Q: The target is a nuclear transport factor 2 family protein from Kineosporia, possibly a single domain of it, and the binder is a 65-residue miniprotein.

Target: MTTDLTTDHTTTLTALEARIQRLEDRAAIVDVVISYAAAIDRRDWDTWSSLFTDQVHVDFSEAGLPAADFPREQFVGFARQGLDPWPATQHLSPNHQVVIDGDEAVCYSSMYAQHHTEQGDYVMRGSYDNHLVRTANGWKIARLVQHVSWLEGDPRMATSS

Starting binder: MTPEEQKRELEEAAEEIMRSAKEAGYPPERWKNIASAALIGLPPGESREEWRRRARIILKYGISV

This is the structural model for those sequences.
């Protein structure tokens, strides 16, 4: 009786821990996607860089960067070249749809990337497909695909460096 | 390919991309970062068609992430 009751509680706790882990994983994955948008607009390149694995597959071919594997620092360099000229940017990446399979996950989000100057704006609209892996340091983006739906404004508008 | 040949090829590609950025109406302070973005991660000796294609797309859409 006591041994059977102890086994029942252990089985129940194990099942509850697995359910909690899935909820925590979803929250952590969404936080990575949110941090992508928030960190880049703050020009917090250390935080932004930490979101990726050491090698990251990037497919921004719809907007200029052909699909390839890059060392993380090269992809961060590309992003800095694009964003530093703009006095202000605002990325919004809502509408998260997460699928988790063990230590791998995908997260779809919308992309609303606004770039601002006093003389005018440039806005890119579309979506991201993020593929993430669990690492010793948390969930990291291992593969990122950007889809472009439409553009508004002029990418040449940024004149400061 | 020697380090000197690699450097020369990258310098020539960067100069062509910067001329294209000027012709596309980008201000001068943007030309170097556009050339850098178009060449990122390409091995030495990569086809001229490939970095030219990247440059055309970057000039049209800007450098985005």
């Amino acid at each position: 009786m006591t041994t059977d009751l102890t086994t029942d509680h252990t089985t129940t706790l194990t099942a509850l821990e697995a359910r909690i882990q899935r909820l925590e994983d979803r929250a952590a994955i969404v936080d990575v996607v949110i941090s992508y948008a928030a960190a880049i607009d703050r020009r917090d390149w250390d935080t932004w860089s930490s979101l990726f694995t050491d090698q990251v597959h990037v497919d921004f071919s719809e907007a200029g960067l052909p699909a390839a594997d890059f060392p993380r620092e090269q992809f961060v360099g590309f992003a800095r070249q694009g964003l530093d000229p703009w006095p202000a940017t605002q990325h919004l990446s809502p509408n998260h749809q997460v699928v988790i399979d063990g230590d791998e996950a995908v997260c779809y989000s919308s992309m609303y990337a606004q770039h601002h100057t006093e003389q005018g704006d440039y806005v890119m609209r579309g979506s991201y497909d993020n593929h993430l892996v669990r690492t010793a340091n948390g969930w990291k983006i291992a593969r990122l695909v950007q889809h472009v739906s439409w553009l508004e404004g002029d990418p040449r508008m940024a004149t400061s460096s | 390919m020697t380090p000197e040949e690699q450097k020369r090829e990258l310098e020539e590609a960067a100069e062509e991309i910067m001329r294209s950025a000027k012709e596309a109406g980008y201000p001068p302070e943007r030309w170097k970062n556009i050339a850098s973005a178009a060449l990122i991660g390409l091995p030495p000796g990569e086809s001229r068609e490939e970095w030219r294609r990247r440059a055309r797309i970057i000039l049209k859409y800007g450098i985005s992430v």

What is the site like?

A: It is a largely hydrophobic pocket, bordered by a target helix carrying Phe78 and Gln81, a loop around Gly64, and a tail including Arg156. The structures here are computed rather than measured, and every effect on binding is a judgment drawn from how a predicted interface is rated. Each candidate is compared with the incumbent, the best design so far.

Q: What about methionine in place of the binder's Tyr26?

A: It is computed to be strongly unfavorable. Tyr26, in the loop after the first helix, rests against the target's Arg156, and with methionine the complex has no reliable placement. A flat aromatic ring probably supports arginine better than a flexible chain does.

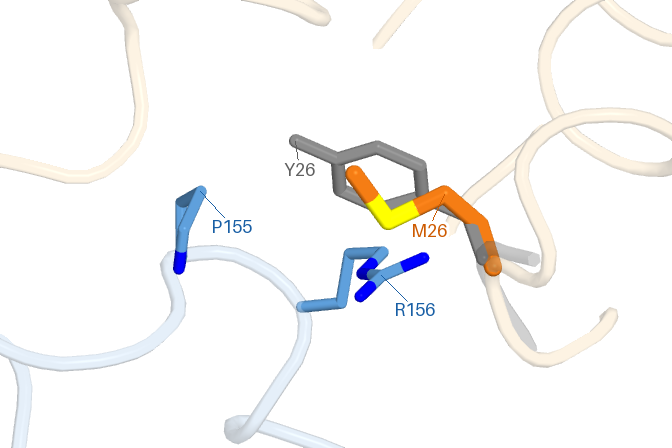
Methionine in place of Tyr26 near target Pro155 and Arg156, with the old side chain gray, the new one orange and target residues blue. Here and below, any dashes link polar atoms that lie close in one sampled model; the discussion ignores those that don't recur across predictions.

Q: And lysine in place of Arg53, in the binder's third helix?

A: That is predicted to be harmless, without gain. Arginine only grazes the target's Pro66, and lysine makes no lasting contact. Binder Arg30 also loses a hydrogen bond to target Ala158, at no apparent cost.

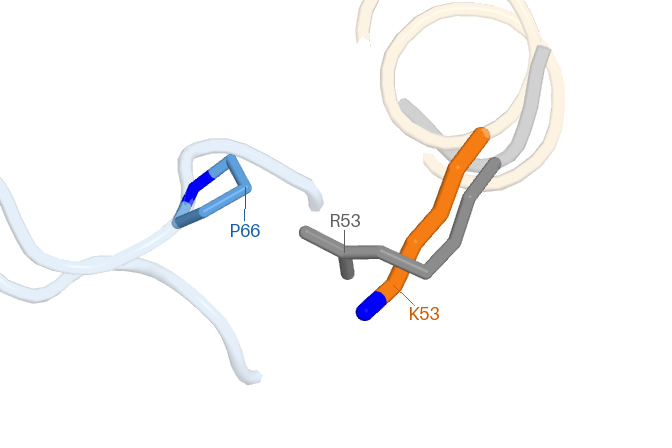
Lysine in place of Arg53, beside target Pro66.

Q: How does serine do in place of Val65, the binder's C-terminal residue?

A: It comes out behind in the prediction. Valine sits among the target's Phe60, Phe75, Phe78, Ala79 and Leu83, while its backbone hydrogen-bonds to His91 and Tyr128. Serine leaves the docking uncertain, plausibly because a small polar group fills this greasy pocket poorly.

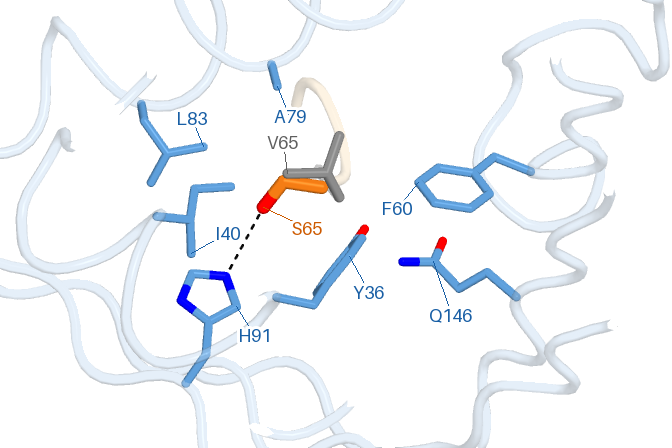
Serine in place of Val65, with target residues including Phe60, Ala79, Leu83 and His91.

Q: What does arginine do in place of the binder's Lys60?

A: The swap is computed to be neutral. Both side chains merely brush the target's Pro155 from the third helix, and both are long and positive, so little changes.

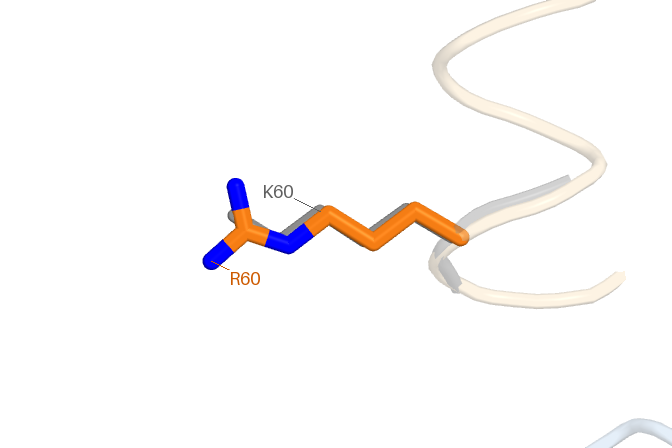
Arginine in place of Lys60, with no target residue close enough to draw.

Q: What about leucine in place of Glu29, in the binder's second helix?

A: It is predicted to be harmful. Glutamate lies against Thr159 in the target's tail, whereas the leucine variant finds no dependable binding position. This stretch of tail is rich in hydroxyl groups and may prefer a polar neighbor.

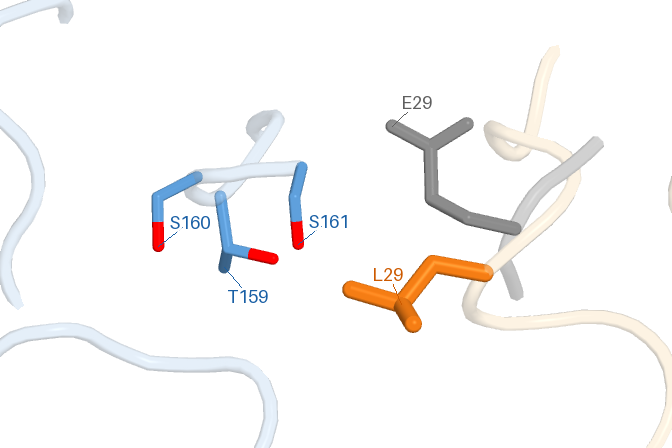
Leucine in place of Glu29, near target Thr159, Ser160 and Ser161.

Q: And histidine in place of the binder's Ile40?

A: This is computed to be unfavorable. From the second helix, isoleucine presses on the target's Gln74 and Phe78. With histidine the arrangement becomes uncertain, suggesting that a polar ring is a poor substitute for hydrocarbon against that phenylalanine.

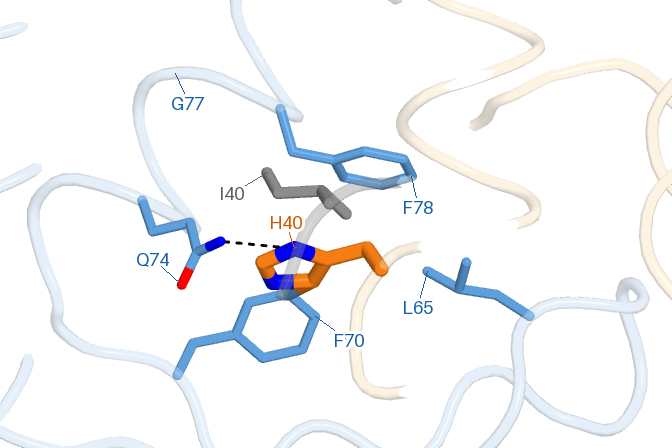
Histidine in place of Ile40, with target residues including Phe70, Gln74 and Phe78.

Q: How does lysine fare in place of Tyr61, in the binder's third helix?

A: It comes out ahead in the prediction and becomes the incumbent. Tyrosine touches the target's Ala63 and Leu151, and its backbone hydrogen-bonds to Tyr122. Lysine keeps the latter two contacts and adds a hydrogen bond to the backbone of target Glu62. Elsewhere, binder Ser64 gains a backbone hydrogen bond to target Gln146 and other contacts shift, so the benefit may not be purely local.

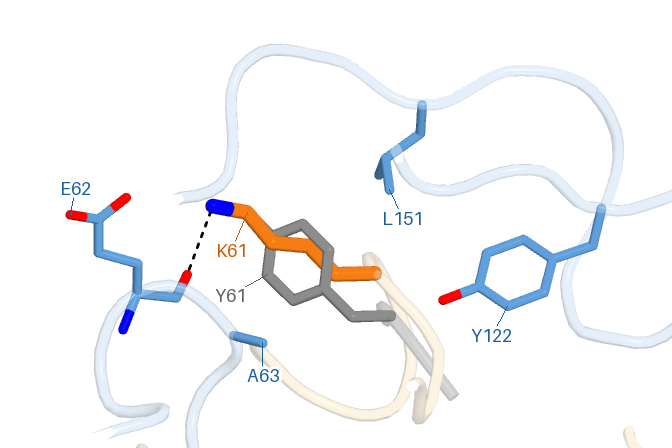
Lysine in place of Tyr61, among target Glu62, Ala63, Tyr122 and Leu151.

Q: What about alanine in place of Ile34, in the binder's second helix?

A: The prediction puts it far behind. Ile34 has no sustained contact with the target, yet the variant cannot be placed with confidence. Interface contacts do not explain this, though the larger side chain may support the binder's own fold.

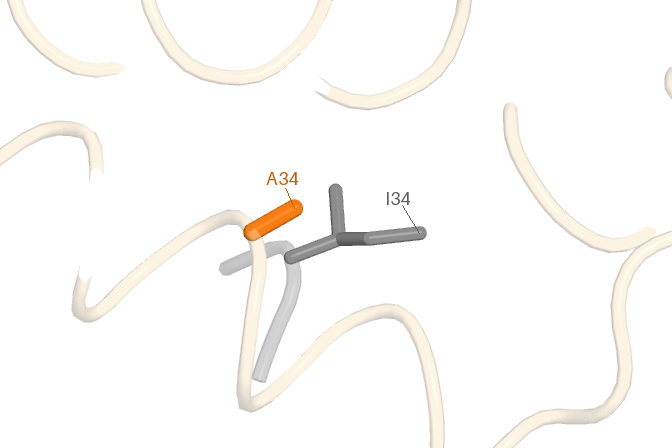
Alanine in place of Ile34, with no target residue within drawing range.

Q: And glutamine in place of Ser36, along the same helix?

A: It comes out level in the prediction. Either residue just skims the target's Gln81, so the longer polar side chain finds nothing new to hold.

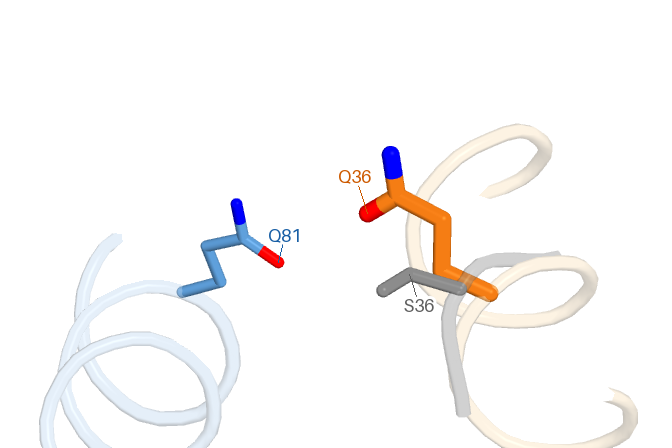
Glutamine in place of Ser36, beside target Gln81.

Q: What happens with isoleucine in place of the binder's new Lys61?

A: The swap is computed to be neutral, and lysine stays. Isoleucine gives up the hydrogen bond to target Glu62 but touches Ala63, retaining the contact with Leu151 and the backbone bond to Tyr122. Neither lysine's charge nor its extra bond seems essential. What the two share is an aliphatic chain in place of tyrosine's ring.

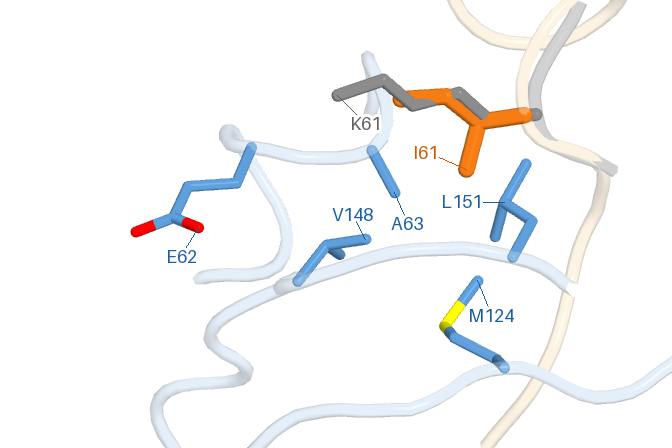
Isoleucine in place of Lys61, with target residues including Glu62, Ala63 and Leu151.

Q: How about tyrosine in place of Arg54, in the binder's third helix?

A: That is predicted to be very harmful. Arginine lies along the target's Gly64 and Pro66, and with tyrosine no convincing docked position emerges. A flexible chain may follow this loop in a way that a rigid ring cannot.

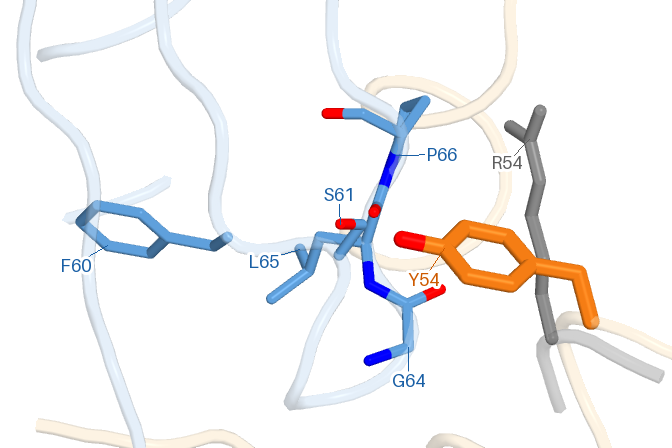
Tyrosine in place of Arg54, near target Gly64, Leu65 and Pro66.

Q: And isoleucine in place of Ala38, in the binder's second helix?

A: It is computed to be strongly favorable and joins Lys61 in the incumbent. Neither residue keeps contact with the target, but the neighbors shift. Binder Asn33 now leans on target Pro85 instead of Gln81, binder Ala37 meets Gln81, and binder Ile40 trades contact with target Phe70 for a backbone hydrogen bond to Gln74. Added bulk may firm up the binder's core and reseat this helix.

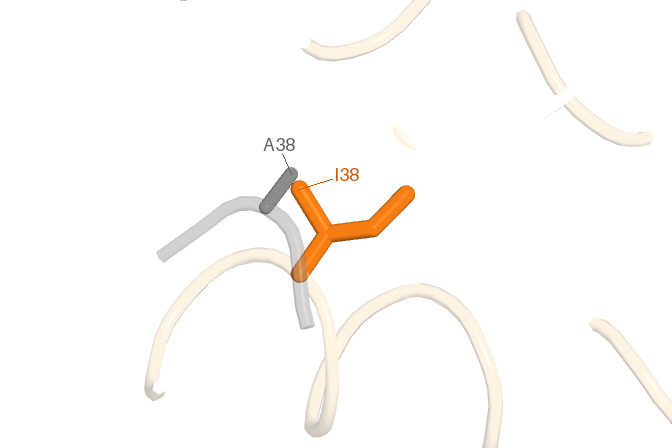
Isoleucine in place of Ala38, with no target residue near enough to show.

Q: What about glutamine in place of the binder's Asn33?

A: It is predicted to be harmless but no better. Both amides hydrogen-bond to the backbone of target Gln81 and touch Pro85, so the extra length seems tolerated. A new backbone bond from binder Glu29 to target Ser160 brings no evident advantage.

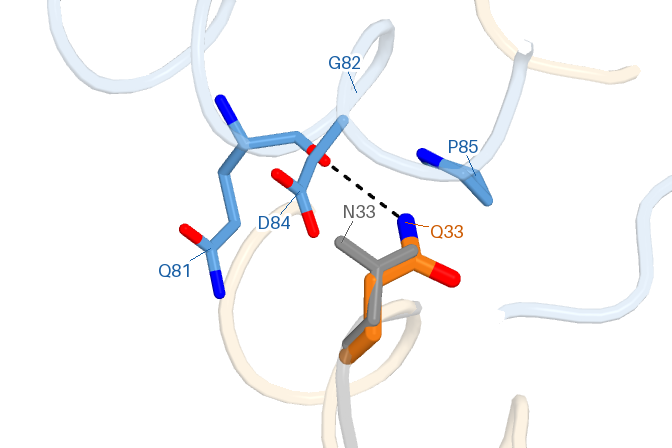
Glutamine in place of Asn33, with target Gln81, Gly82, Asp84 and Pro85.

Q: How does phenylalanine do in place of Ile58, in the binder's third helix?

A: It falls behind in the prediction. Isoleucine fits against the target's Gly64 and Leu65, while phenylalanine keeps only Leu65. Binder Ile40 gains contacts, but Asn33 loses its hold on target Gln81 and Pro85, suggesting that the ring nudges the binder out of position.

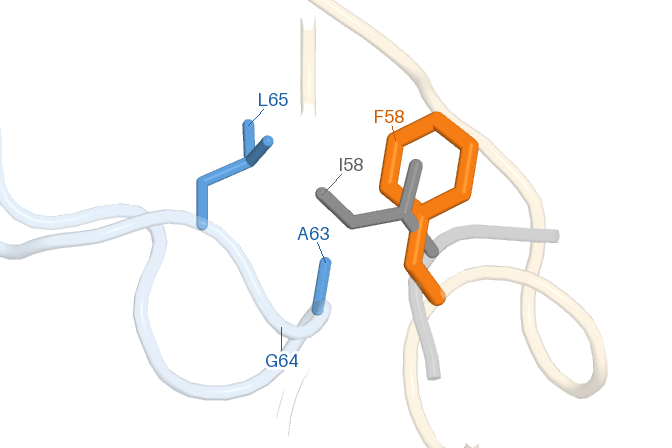
Phenylalanine in place of Ile58, beside target Ala63, Gly64 and Leu65.

Q: And histidine in place of Ile63, in the binder's terminal loop?

A: This is computed to be highly unfavorable. Both residues contact the target's Phe78 and Gly82, and histidine even adds a hydrogen bond to the Gly82 backbone. The contacts do not account for the drop, though a close fit to isoleucine's shape might.

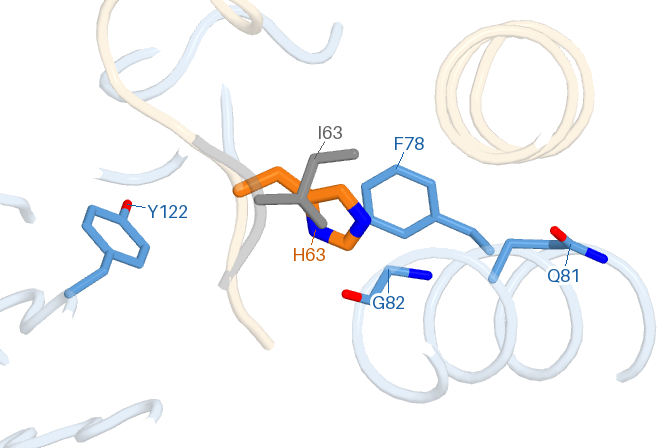
Histidine in place of Ile63, with target Phe78, Gln81, Gly82 and Tyr122.

Q: What about phenylalanine in place of the binder's Val65?

A: It comes out far behind in the prediction. In the incumbent, valine is surrounded by the target's Ile40, Trp48, Phe60, Phe78, Ala79 and Leu83, with backbone hydrogen bonds to Tyr36 and Tyr128. Phenylalanine keeps those bonds and exchanges Trp48 for Phe75, but the binder's second helix loses its bond to target Gln74. Taken with the serine result, this suggests a pocket suited to a compact hydrophobic group.

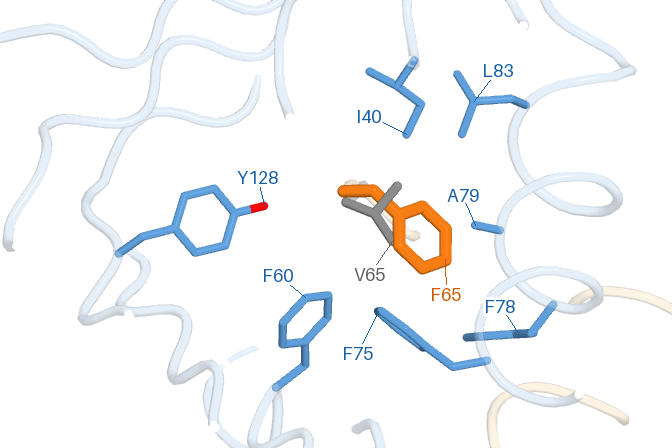
Phenylalanine in place of Val65, among target residues including Phe60, Phe75, Phe78 and Tyr128.

Q: And leucine in place of the binder's Ile63?

A: It is predicted to be very harmful. Leucine meets the same target residues, Phe78 and Gly82, so the contacts again offer no explanation. Like histidine, it lacks isoleucine's branch next to the backbone, which may set the loop's shape or its fit.

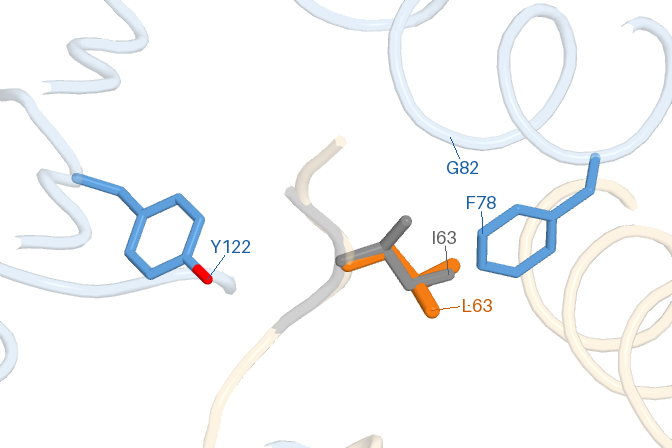
Leucine in place of Ile63, near target Phe78, Gly82 and Tyr122.

Q: How does lysine fare in place of Ala37, in the binder's second helix?

A: The swap is computed to be strongly unfavorable. Alanine sits against the target's Gln81, and lysine adds contact with Phe78 and a hydrogen bond to the Gln81 backbone. However, binder Ile40 lets go of target Gln74, and binder Asn33 of target Pro85. The long chain probably disturbs two closely fitted helices.

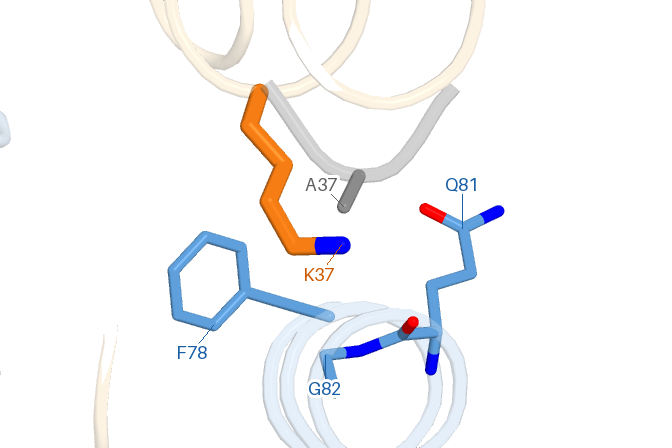
Lysine in place of Ala37, with target Phe78, Gln81 and Gly82.

Q: What about methionine in place of Ala24, in the binder's first helix?

A: It is predicted to be helpful and enters the incumbent. Both residues make the same backbone hydrogen bond to the target's Arg156, and elsewhere binder Pro43 loses contact with target Pro66. The gain is unexplained by these contacts, although methionine might improve packing within the binder.

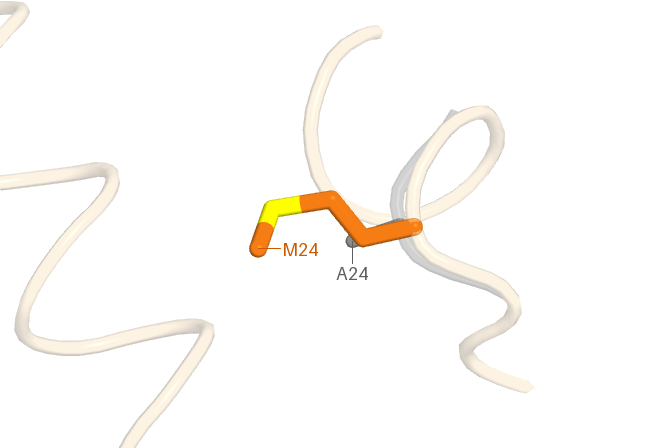
Methionine in place of Ala24, with no target residue close enough to draw.

Q: Which design is best overall?

A: The one carrying Met24, Ile38 and Lys61. It comes out far ahead of the start in the prediction, with a confidently modelled interface.

Final binder: MTPEEQKRELEEAAEEIMRSAKEMGYPPERWKNIASAILIGLPPGESREEWRRRARIILKKGISV

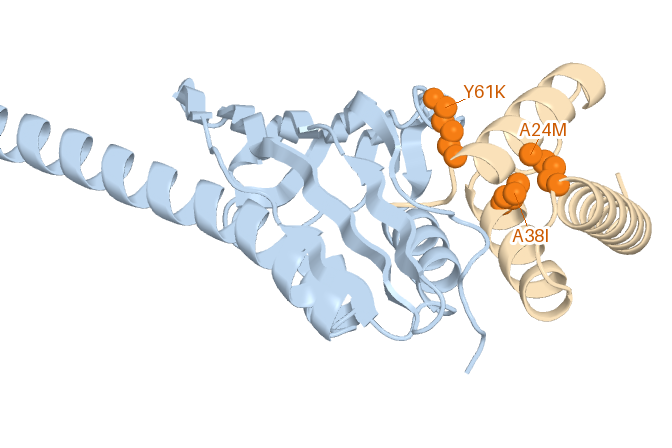
The final complex, with the target pale blue, the binder pale orange and the side chains that differ from the start as orange spheres.

Q: So what does this target want from a binder?

A: The predictions favor a compact hydrophobic terminus, Val65, in the target's aromatic pocket, with its backbone bonded to target Tyr36 and Tyr128. They favor binder Ile63 and Ile40 against target Phe78, and a small Ala37 and an amide at 33 beside target Gln81. Binder Arg54 and Ile58 suit the target's Gly64 loop, while lysine or isoleucine at 61 suits target Leu151. Toward the target's tail, they support keeping binder Tyr26 and Glu29. Binder Ile34, Ile38 and Met24 are preferred to alanine, possibly for internal support.

They argue against rings at binder positions 54, 58 and 65, serine at 65, histidine at 40 or 63, lysine at 37, and even leucine at 63. An added hydrogen bond is no guarantee of better predicted binding, and fit appears to matter more.